# Substitutions in a minibinder against the NELF-E RRM domain

The target was the RRM domain of human negative elongation factor E (NELF-E).

Target sequence: NTLYVYGEDMTPTLLRGAFSPFGNIIDLSMDPPRNCAFVTYEKMESADQAVAELNGTQVESVQLKVNIARK

Starting design: SQQLRQEVWRLFEQVIRILRQIERIVEEGGDPQEIQRLIQQILRIFRQAMRVARNSARLKQPVKNHIRMVIEFVRELGVASEEEENQLEQLIQQ

A model of the two together, with the target as the first chain:
């Protein structure tokens, strides 16, 4: 239920805004030097929806790559 | 419908832009009245989003999730009055 997110110049507000519609976010971890973040949803179906809707899209001038994170 | 879904997502992007504006004003030590105007704009946008989604539970839930994120945002920054937070909470109850 954790997503790997890549995008240049991501901010916590952009990520919470873009990912909140799909469900409750229980953890958000960013690695700015690597331009990546991990978004953890409470429910796996939320993660599936977010990948389907956001991968390959642009939100507020940030091109997003979104995939299910490996455990 | 697809048109209603697209309108809801456009409204979400407007909210994200406004949140970034609020953060900038807070960071700069700017005018609290401008922040209040922006919060009132967010309320108008969410009322519109709930109207667009009124006949679709599938669209209402994403809107409610977005509203919850905004409530957390304004509480964390301390930028909204109790009345404004209550108005946001009331939208979730619809």
């Amino acid at each position: 239920n954790t997503l790997y997110v890549y995008g240049e110049d991501m901010t916590p507000t952009l990520l919470r805004g873009a990912f909140s519609p799909f469900g409750n976010i229980i953890d958000l971890s960013m690695d700015p030097p690597r331009n990546c973040a991990f978004v953890t949803y409470e429910k796996m179906e939320s993660a599936d929806q977010a990948v389907a809707e956001l991968n390959g899209t642009q939100v507020e001038s940030v091109q997003l790559k979104v995939n299910i994170a490996r455990k | 419908s697809q048109q209603l879904r697209q309108e809801v997502w456009r409204l979400f992007e407007q909210v994200i832009r406004i949140l970034r504006q609020i953060e900038r004003i807070v960071e700069e030590g700017g005018d609290p009245q401008e922040i209040q105007r922006l919060i009132q704009q967010i309320l108008r946008i969410f009322r519109q989003a709930m109207r667009v989604a009124r006949n679709s539970a599938r669209l209402k839930q994403p809107v409610k999730n977005h509203i919850r994120m905004v409530i957390e945002f304004v509480r964390e920054l301390g930028v909204a009055s109790e009345e404004e937070e209550n108005q946001l909470e009331q939208l979730i109850q619809q």

All structures and binding outcomes described here are computer predictions, not measurements.

## Step 1: Met69Phe

Met69Phe, in the binder's third helix, was predicted to strengthen binding, and the variant became the running best. Methionine had rested against Arg16, Gly17 and Ser20 on a target helix, and phenylalanine covered the same residues. Because glycine has no side chain, it leaves an open patch of helix surface, which a flat, rigid ring probably filled better than a flexible methionine. The improvement came even though binder Leu19 lost its contact with target Thr13.

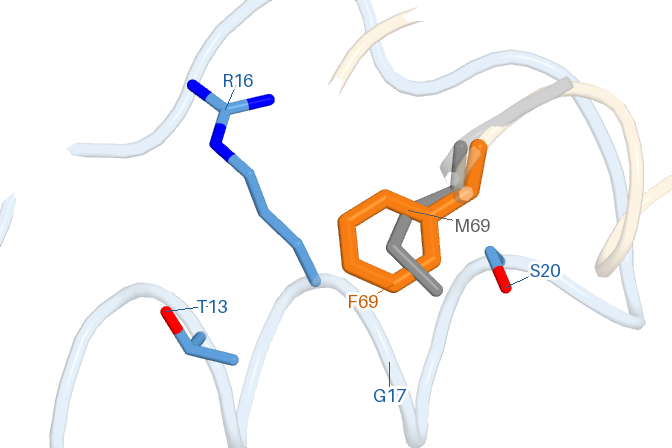
Met69Phe beside target Thr13, Arg16, Gly17 and Ser20, with the old side chain in gray, the new one in orange and target residues in blue. Only one of the repeated predictions is pictured each time, with dashes for its possible hydrogen bonds; a bond that most other predictions lack is treated as absent in the text.

## Step 2: Glu13Asn

With Glu13Asn in the first helix, the design ranked worse than the running best, so glutamate stayed. Binder Glu13 had sat close to the like charge of Glu60 in a target loop, but it had also leaned on that residue and hydrogen-bonded to its backbone. The shorter, neutral asparagine only grazed target Val59 and Glu60. The lost hydrogen bond and packing apparently mattered more than any relief from charge repulsion.

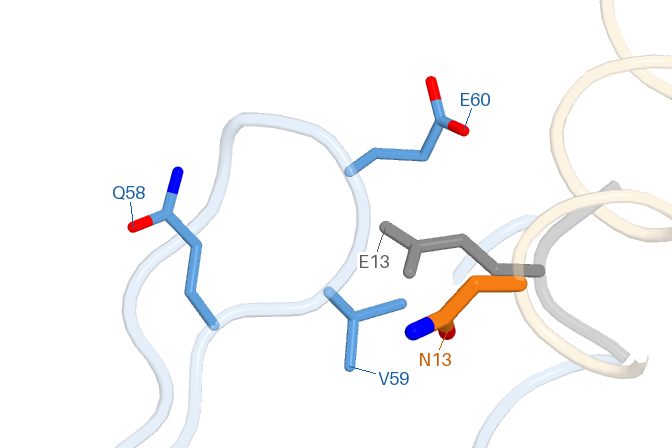
Glu13Asn with target Gln58, Val59 and Glu60.

## Step 3: His66Phe

His66Phe, in the third helix, was predicted to be advantageous and was carried forward. Histidine had lain against target Gly17, hydrogen-bonding to its backbone and to Ser20. Phenylalanine could make neither bond, but it kept the Gly17 contact and extended onto target Pro21. Aromatic rings pack well against proline, and nonpolar coverage seems to have been worth more here than hydrogen bonds, which must compete with water.

The binder's first helix also adjusted its contacts. Leu19 and Arg20 both came to rest on target Thr13, and Arg20 gave up its salt bridge with target Glu60.

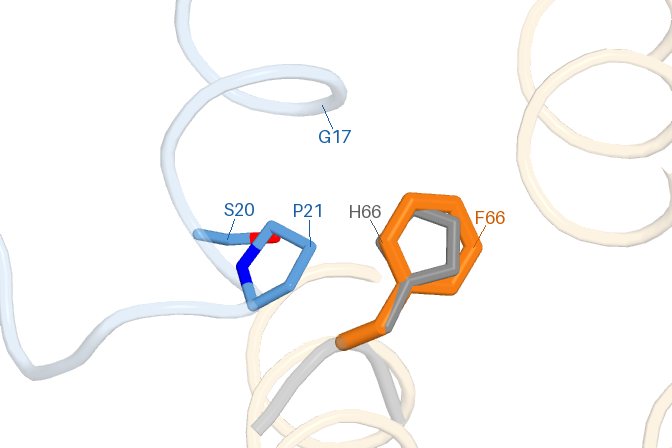
His66Phe with target Gly17, Ser20 and Pro21.

## Step 4: Glu76Asp

Glu76Asp ranked about level with the running best and was not kept. In this design, neither glutamate nor aspartate at this third-helix position made a lasting contact with the target. The substitution shortened the side chain while preserving its negative charge, so there was little for it to disturb.

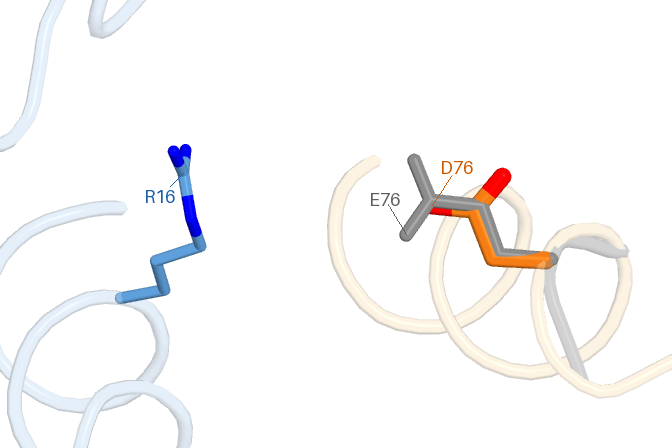
Glu76Asp with target Arg16.

## Step 5: Ile16Val

The Ile16Val variant was predicted to bind much more weakly, and isoleucine was retained. Both side chains reached from the binder's first helix to target Gly17, and the only contact lost was between binder Arg20 and target Thr13. These contacts do not fully explain so large a drop. Valine is one carbon smaller, and opposite a glycine, which has no side chain to fill the gap, that may have been enough to loosen the fit.

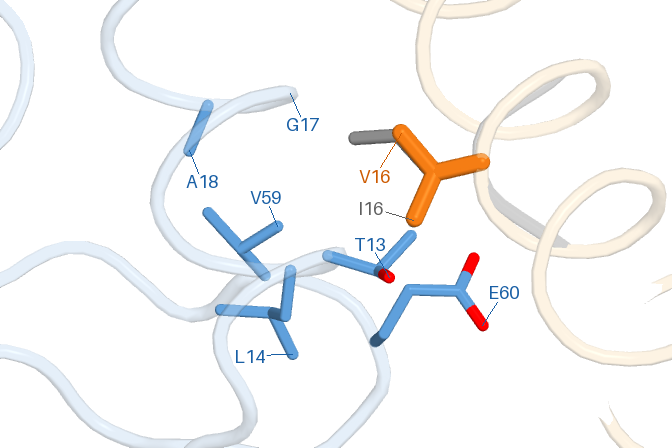
Ile16Val with target Thr13, Leu14, Gly17, Ala18, Val59 and Glu60.

## Step 6: Phe12Ile + Phe73Leu

Together, Phe12Ile + Phe73Leu ranked higher and gave a new running best. In the binder's first helix, Phe12 had pressed against target Pro21, whereas isoleucine only brushed Gly17 and Pro21. In the third helix, Phe73 had rested on target Thr13, whereas leucine made only glancing contact with Thr13 and Arg16. Binder Glu72 gained a salt bridge with target Arg16, and binder Leu19 lost its contact with Thr13.

Both substitutions reduced direct packing, so the benefit may have been indirect. With aromatic rings already at positions 66 and 69, smaller neighbors could have let the helices settle more favorably against the target. Neither substitution was tested alone, so the credit belonged to the pair.

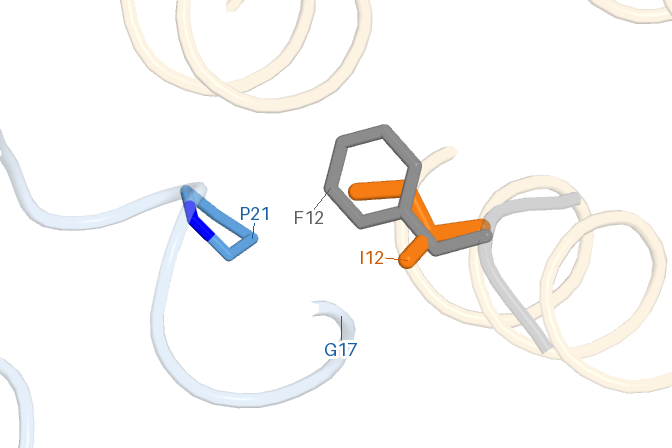
Phe12Ile with target Gly17 and Pro21.

## Step 7: Leu73Arg

Leu73Arg was predicted to weaken binding, which left the running best unchanged. Where leucine had lightly touched target Thr13 and Arg16, the new arginine placed a positive charge close to that of Arg16. Repulsion was a likely cause, especially as Arg16 was the salt-bridge partner of binder Glu72. Binder Phe66 also lost its contact with target Pro21, while binder Leu19 returned to Thr13.

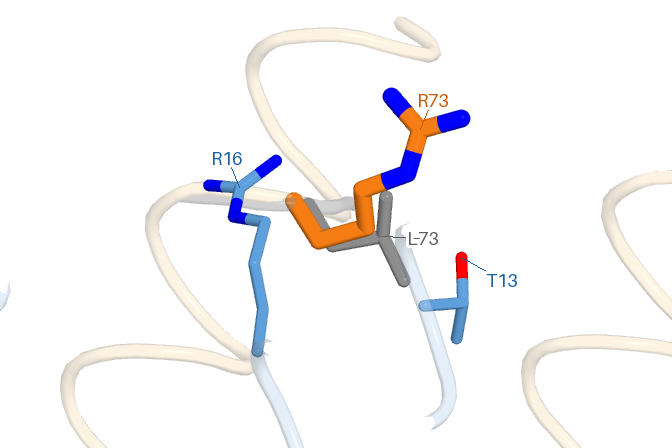
Leu73Arg with target Thr13 and Arg16.

## Step 8: Ile12Phe + Pro62Arg

Ile12Phe + Pro62Arg left predicted binding essentially unchanged, and the pair was not adopted. Phenylalanine at binder position 12 regained its packing against target Pro21. In the third helix, Pro62 had contacted only Pro21, but arginine lay along target Pro21, Phe22 and Glu53, with a hydrogen bond to Gln49 and a salt bridge to Glu53.

This richer set of contacts brought no net advantage. The cost of ordering a long side chain and stripping water from it may have absorbed the gain, or the two substitutions may have offset each other.

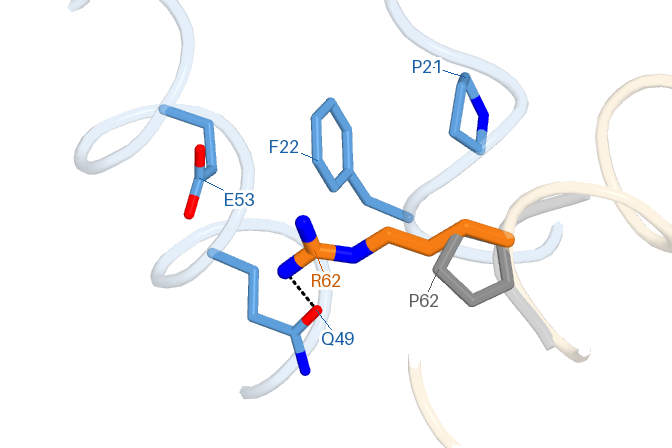
Pro62Arg with target Pro21, Phe22, Gln49 and Glu53.

## Step 9: Trp9Arg + Ile39Leu

The combination Trp9Arg + Ile39Leu was predicted to be tolerated, but it did not displace the running best. Trp9, in the binder's first helix, had covered a nonpolar patch formed by target Ala18, Leu54 and Val59. Arginine exchanged that packing for a hydrogen bond to target Thr57, and binder Phe66 lost contact with target Pro21. Position 39, in the second helix, had no persistent target contact with either side chain.

The tryptophan thus appeared less essential than its packing suggested. The new hydrogen bond may have compensated, although an indirect effect of Ile39Leu could not be excluded.

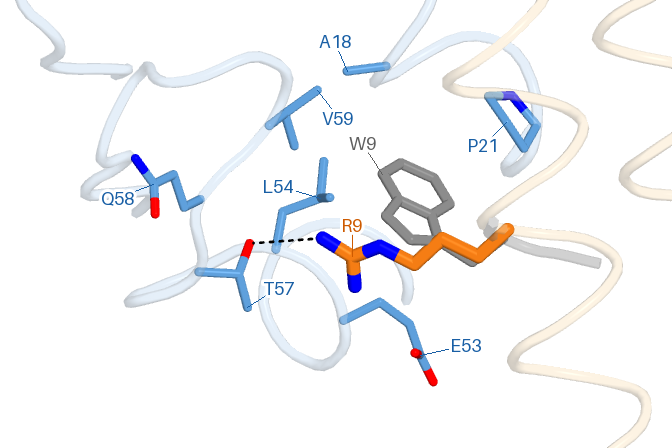
Trp9Arg with target Ala18, Pro21, Glu53, Leu54, Thr57, Gln58 and Val59.

## Step 10: Gln90Arg

Gln90Arg, in the fourth helix, ranked neither better nor worse and was set aside. Both side chains stayed clear of the target, so the added charge had no partner there. Binder Trp9 lost its contact with target Ala18, and binder Glu13 its contact with target Val59, without noticeable consequence.

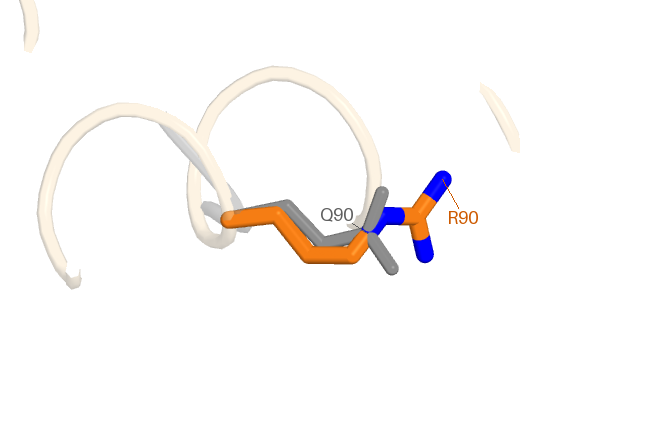
Gln90Arg, with no target residue near enough to be drawn.

## Step 11: Phe66Glu

Phe66Glu was predicted to be severely damaging, and phenylalanine remained. Its ring had covered target Gly17 and Pro21. The glutamate variant could not be placed on the target with any confidence, so its contacts were unknown. A plausible reading is that it removed the ring and brought a carboxylate to a surface with no charge to balance it. Histidine had been workable here and phenylalanine better, consistent with a preference for an uncharged ring.

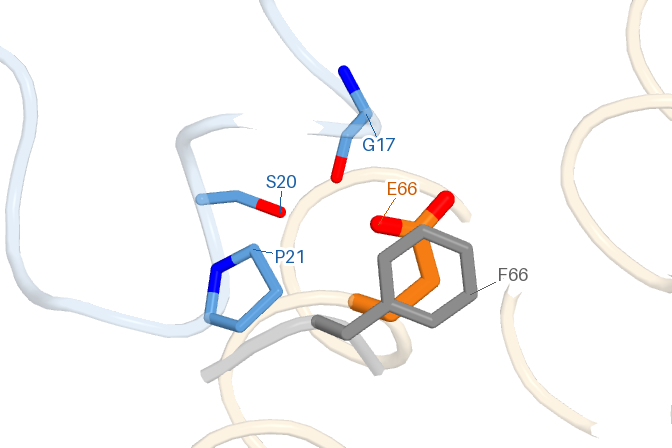
Phe66Glu laid onto the earlier design's pose, with target Gly17, Ser20 and Pro21.

## Step 12: Gln93Arg

Predicted binding hardly moved with Gln93Arg, and the running best stood. This position lay in the fourth helix near the binder's C-terminus, where neither glutamine nor arginine engaged the target. Binder Trp9 again lost its contact with target Ala18, suggesting that this contact was marginal.

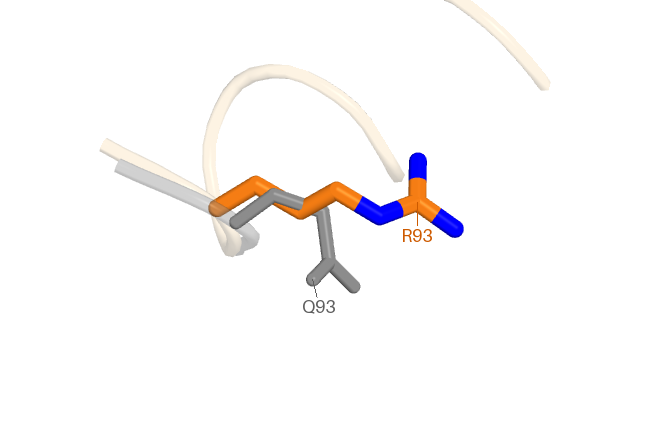
Gln93Arg, with no target residue within drawing range.

## Step 13: Leu59Tyr

Leu59Tyr was predicted to be neutral and was not carried forward. The larger side chain, in the binder's third helix, found no stable contact with the target, just as leucine had found none. Elsewhere, binder Arg5 gained a hydrogen bond to the backbone of target Glu53, and binder Phe66 lost contact with target Pro21. These shifts were either minor or canceled out.

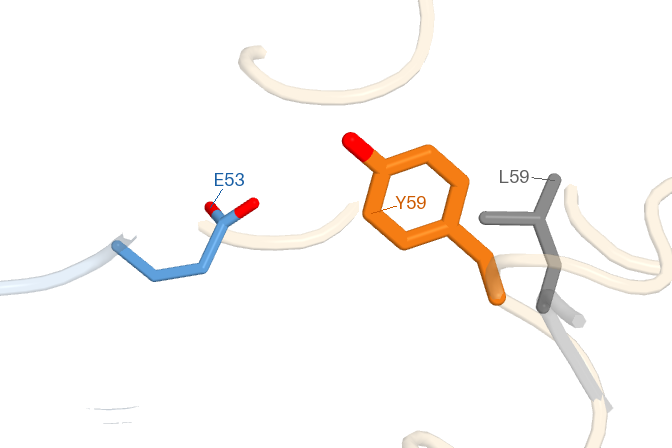
Leu59Tyr with target Glu53.

## Step 14: Phe69Leu

Phe69Leu ranked far lower than the running best and was discarded. Leucine still reached target Arg16 and Ser20 but no longer covered Gly17, and new packing between binder Leu73 and Arg16 did not make up for the change. Nonpolar character alone therefore seemed insufficient at position 69. Methionine had reached Gly17, phenylalanine probably covered it more fully, and the shorter, branched leucine left it bare.

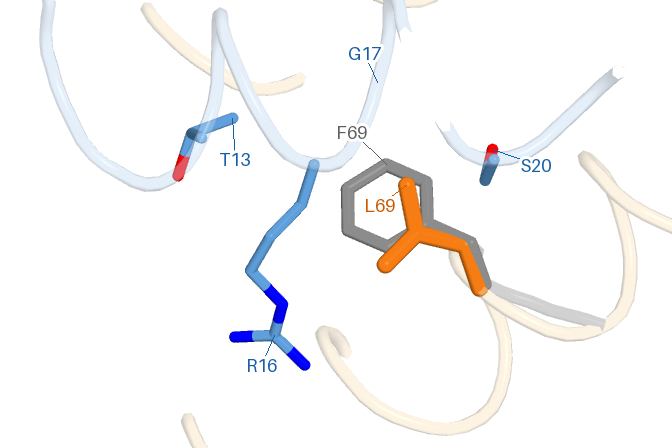
Phe69Leu with target Thr13, Arg16, Gly17 and Ser20.

## Step 15: Pro62Gln + Asn65His

With Pro62Gln + Asn65His, both in the third helix, the design ranked much as before, and neither substitution was kept. Glutamine preserved proline's contact with target Pro21. Histidine also stayed against Pro21 and reached target Gly23, but it lacked the hydrogen bond that Asn65 had made to the Pro21 backbone. Binder Arg58 gained a salt bridge with target Glu53, while binder Phe66 lost contact with Pro21. This edge of the interface seemed to accept several arrangements about equally.

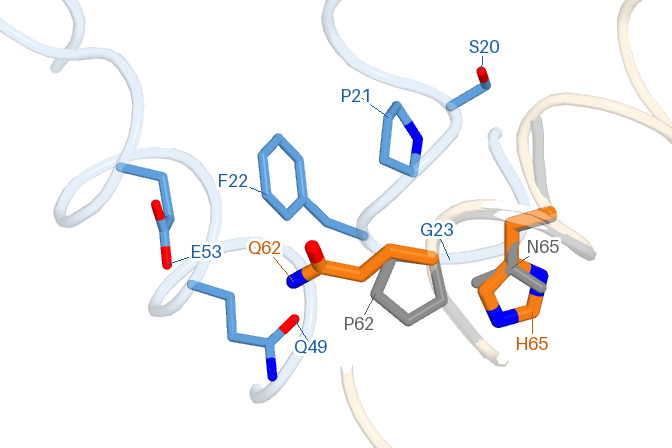
Pro62Gln + Asn65His with target Ser20, Pro21, Phe22, Gly23, Gln49 and Glu53.

## Step 16: Glu76Asn

The Glu76Asn variant was predicted to bind more weakly, so glutamate was retained. In the running best, unlike the design used in step 4, binder Glu76 formed a salt bridge with target Arg16. Asparagine made no lasting contact, and the bridge from binder Glu72 to Arg16 disappeared as well. Since the similarly sized aspartate had been tolerated, loss of charge was the likelier cause, although the two substitutions were made in different designs.

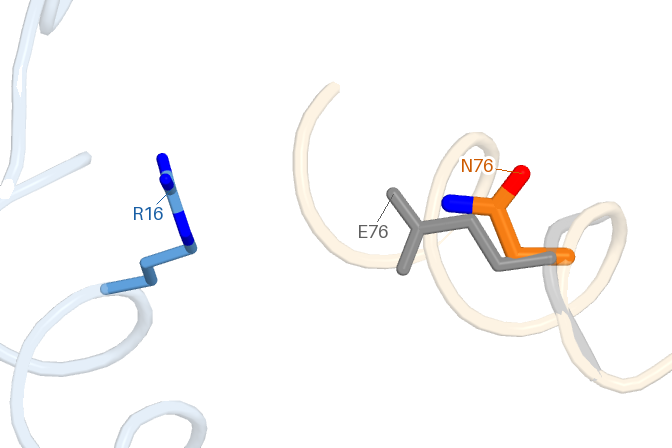
Glu76Asn with target Arg16.

## The final design

The best design overall came from step 6 and carried Phe12Ile + His66Phe + Met69Phe + Phe73Leu. It ranked far better than the starting design, and its interface was predicted with confidence.

Final design: SQQLRQEVWRLIEQVIRILRQIERIVEEGGDPQEIQRLIQQILRIFRQAMRVARNSARLKQPVKNFIRFVIELVRELGVASEEEENQLEQLIQQ

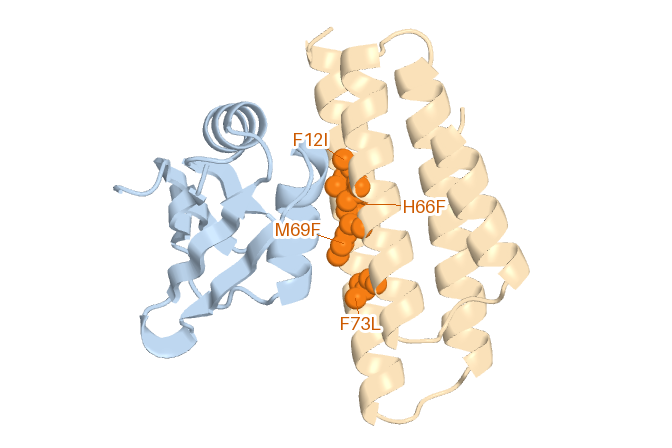
The whole final complex, with the target in pale blue, the binder in pale orange and the side chains that differ from the start as orange spheres.

## What this target wants from a binder

The predictions favored close, nonpolar coverage of the target helix around Gly17 and Pro21. Binder positions 16, 66 and 69 carried this core, with isoleucine preferred at 16 and phenylalanine at 66 and 69. Valine at 16, glutamate at 66 and leucine at 69 produced the largest predicted losses, which argued against smaller or charged side chains there. Beside the core, isoleucine at 12 and leucine at 73 were favored as a pair.

Around the rim, the predictions favored acidic residues facing target Arg16, supplied by binder Glu72 and Glu76, and disfavored arginine at 73 or asparagine at 76. They also preferred Glu13, with its hydrogen bond to the backbone of target Glu60, over the shorter asparagine. Binder Arg5, Arg17 and Glu23 paired with target Glu53, Glu60 and Thr13, respectively, but their importance went untested. Positions 9, 62 and 65 touched the target yet accepted other side chains in the combinations tried, and substitutions at positions without steady contact, such as 59, 90 and 93, offered no predicted gain.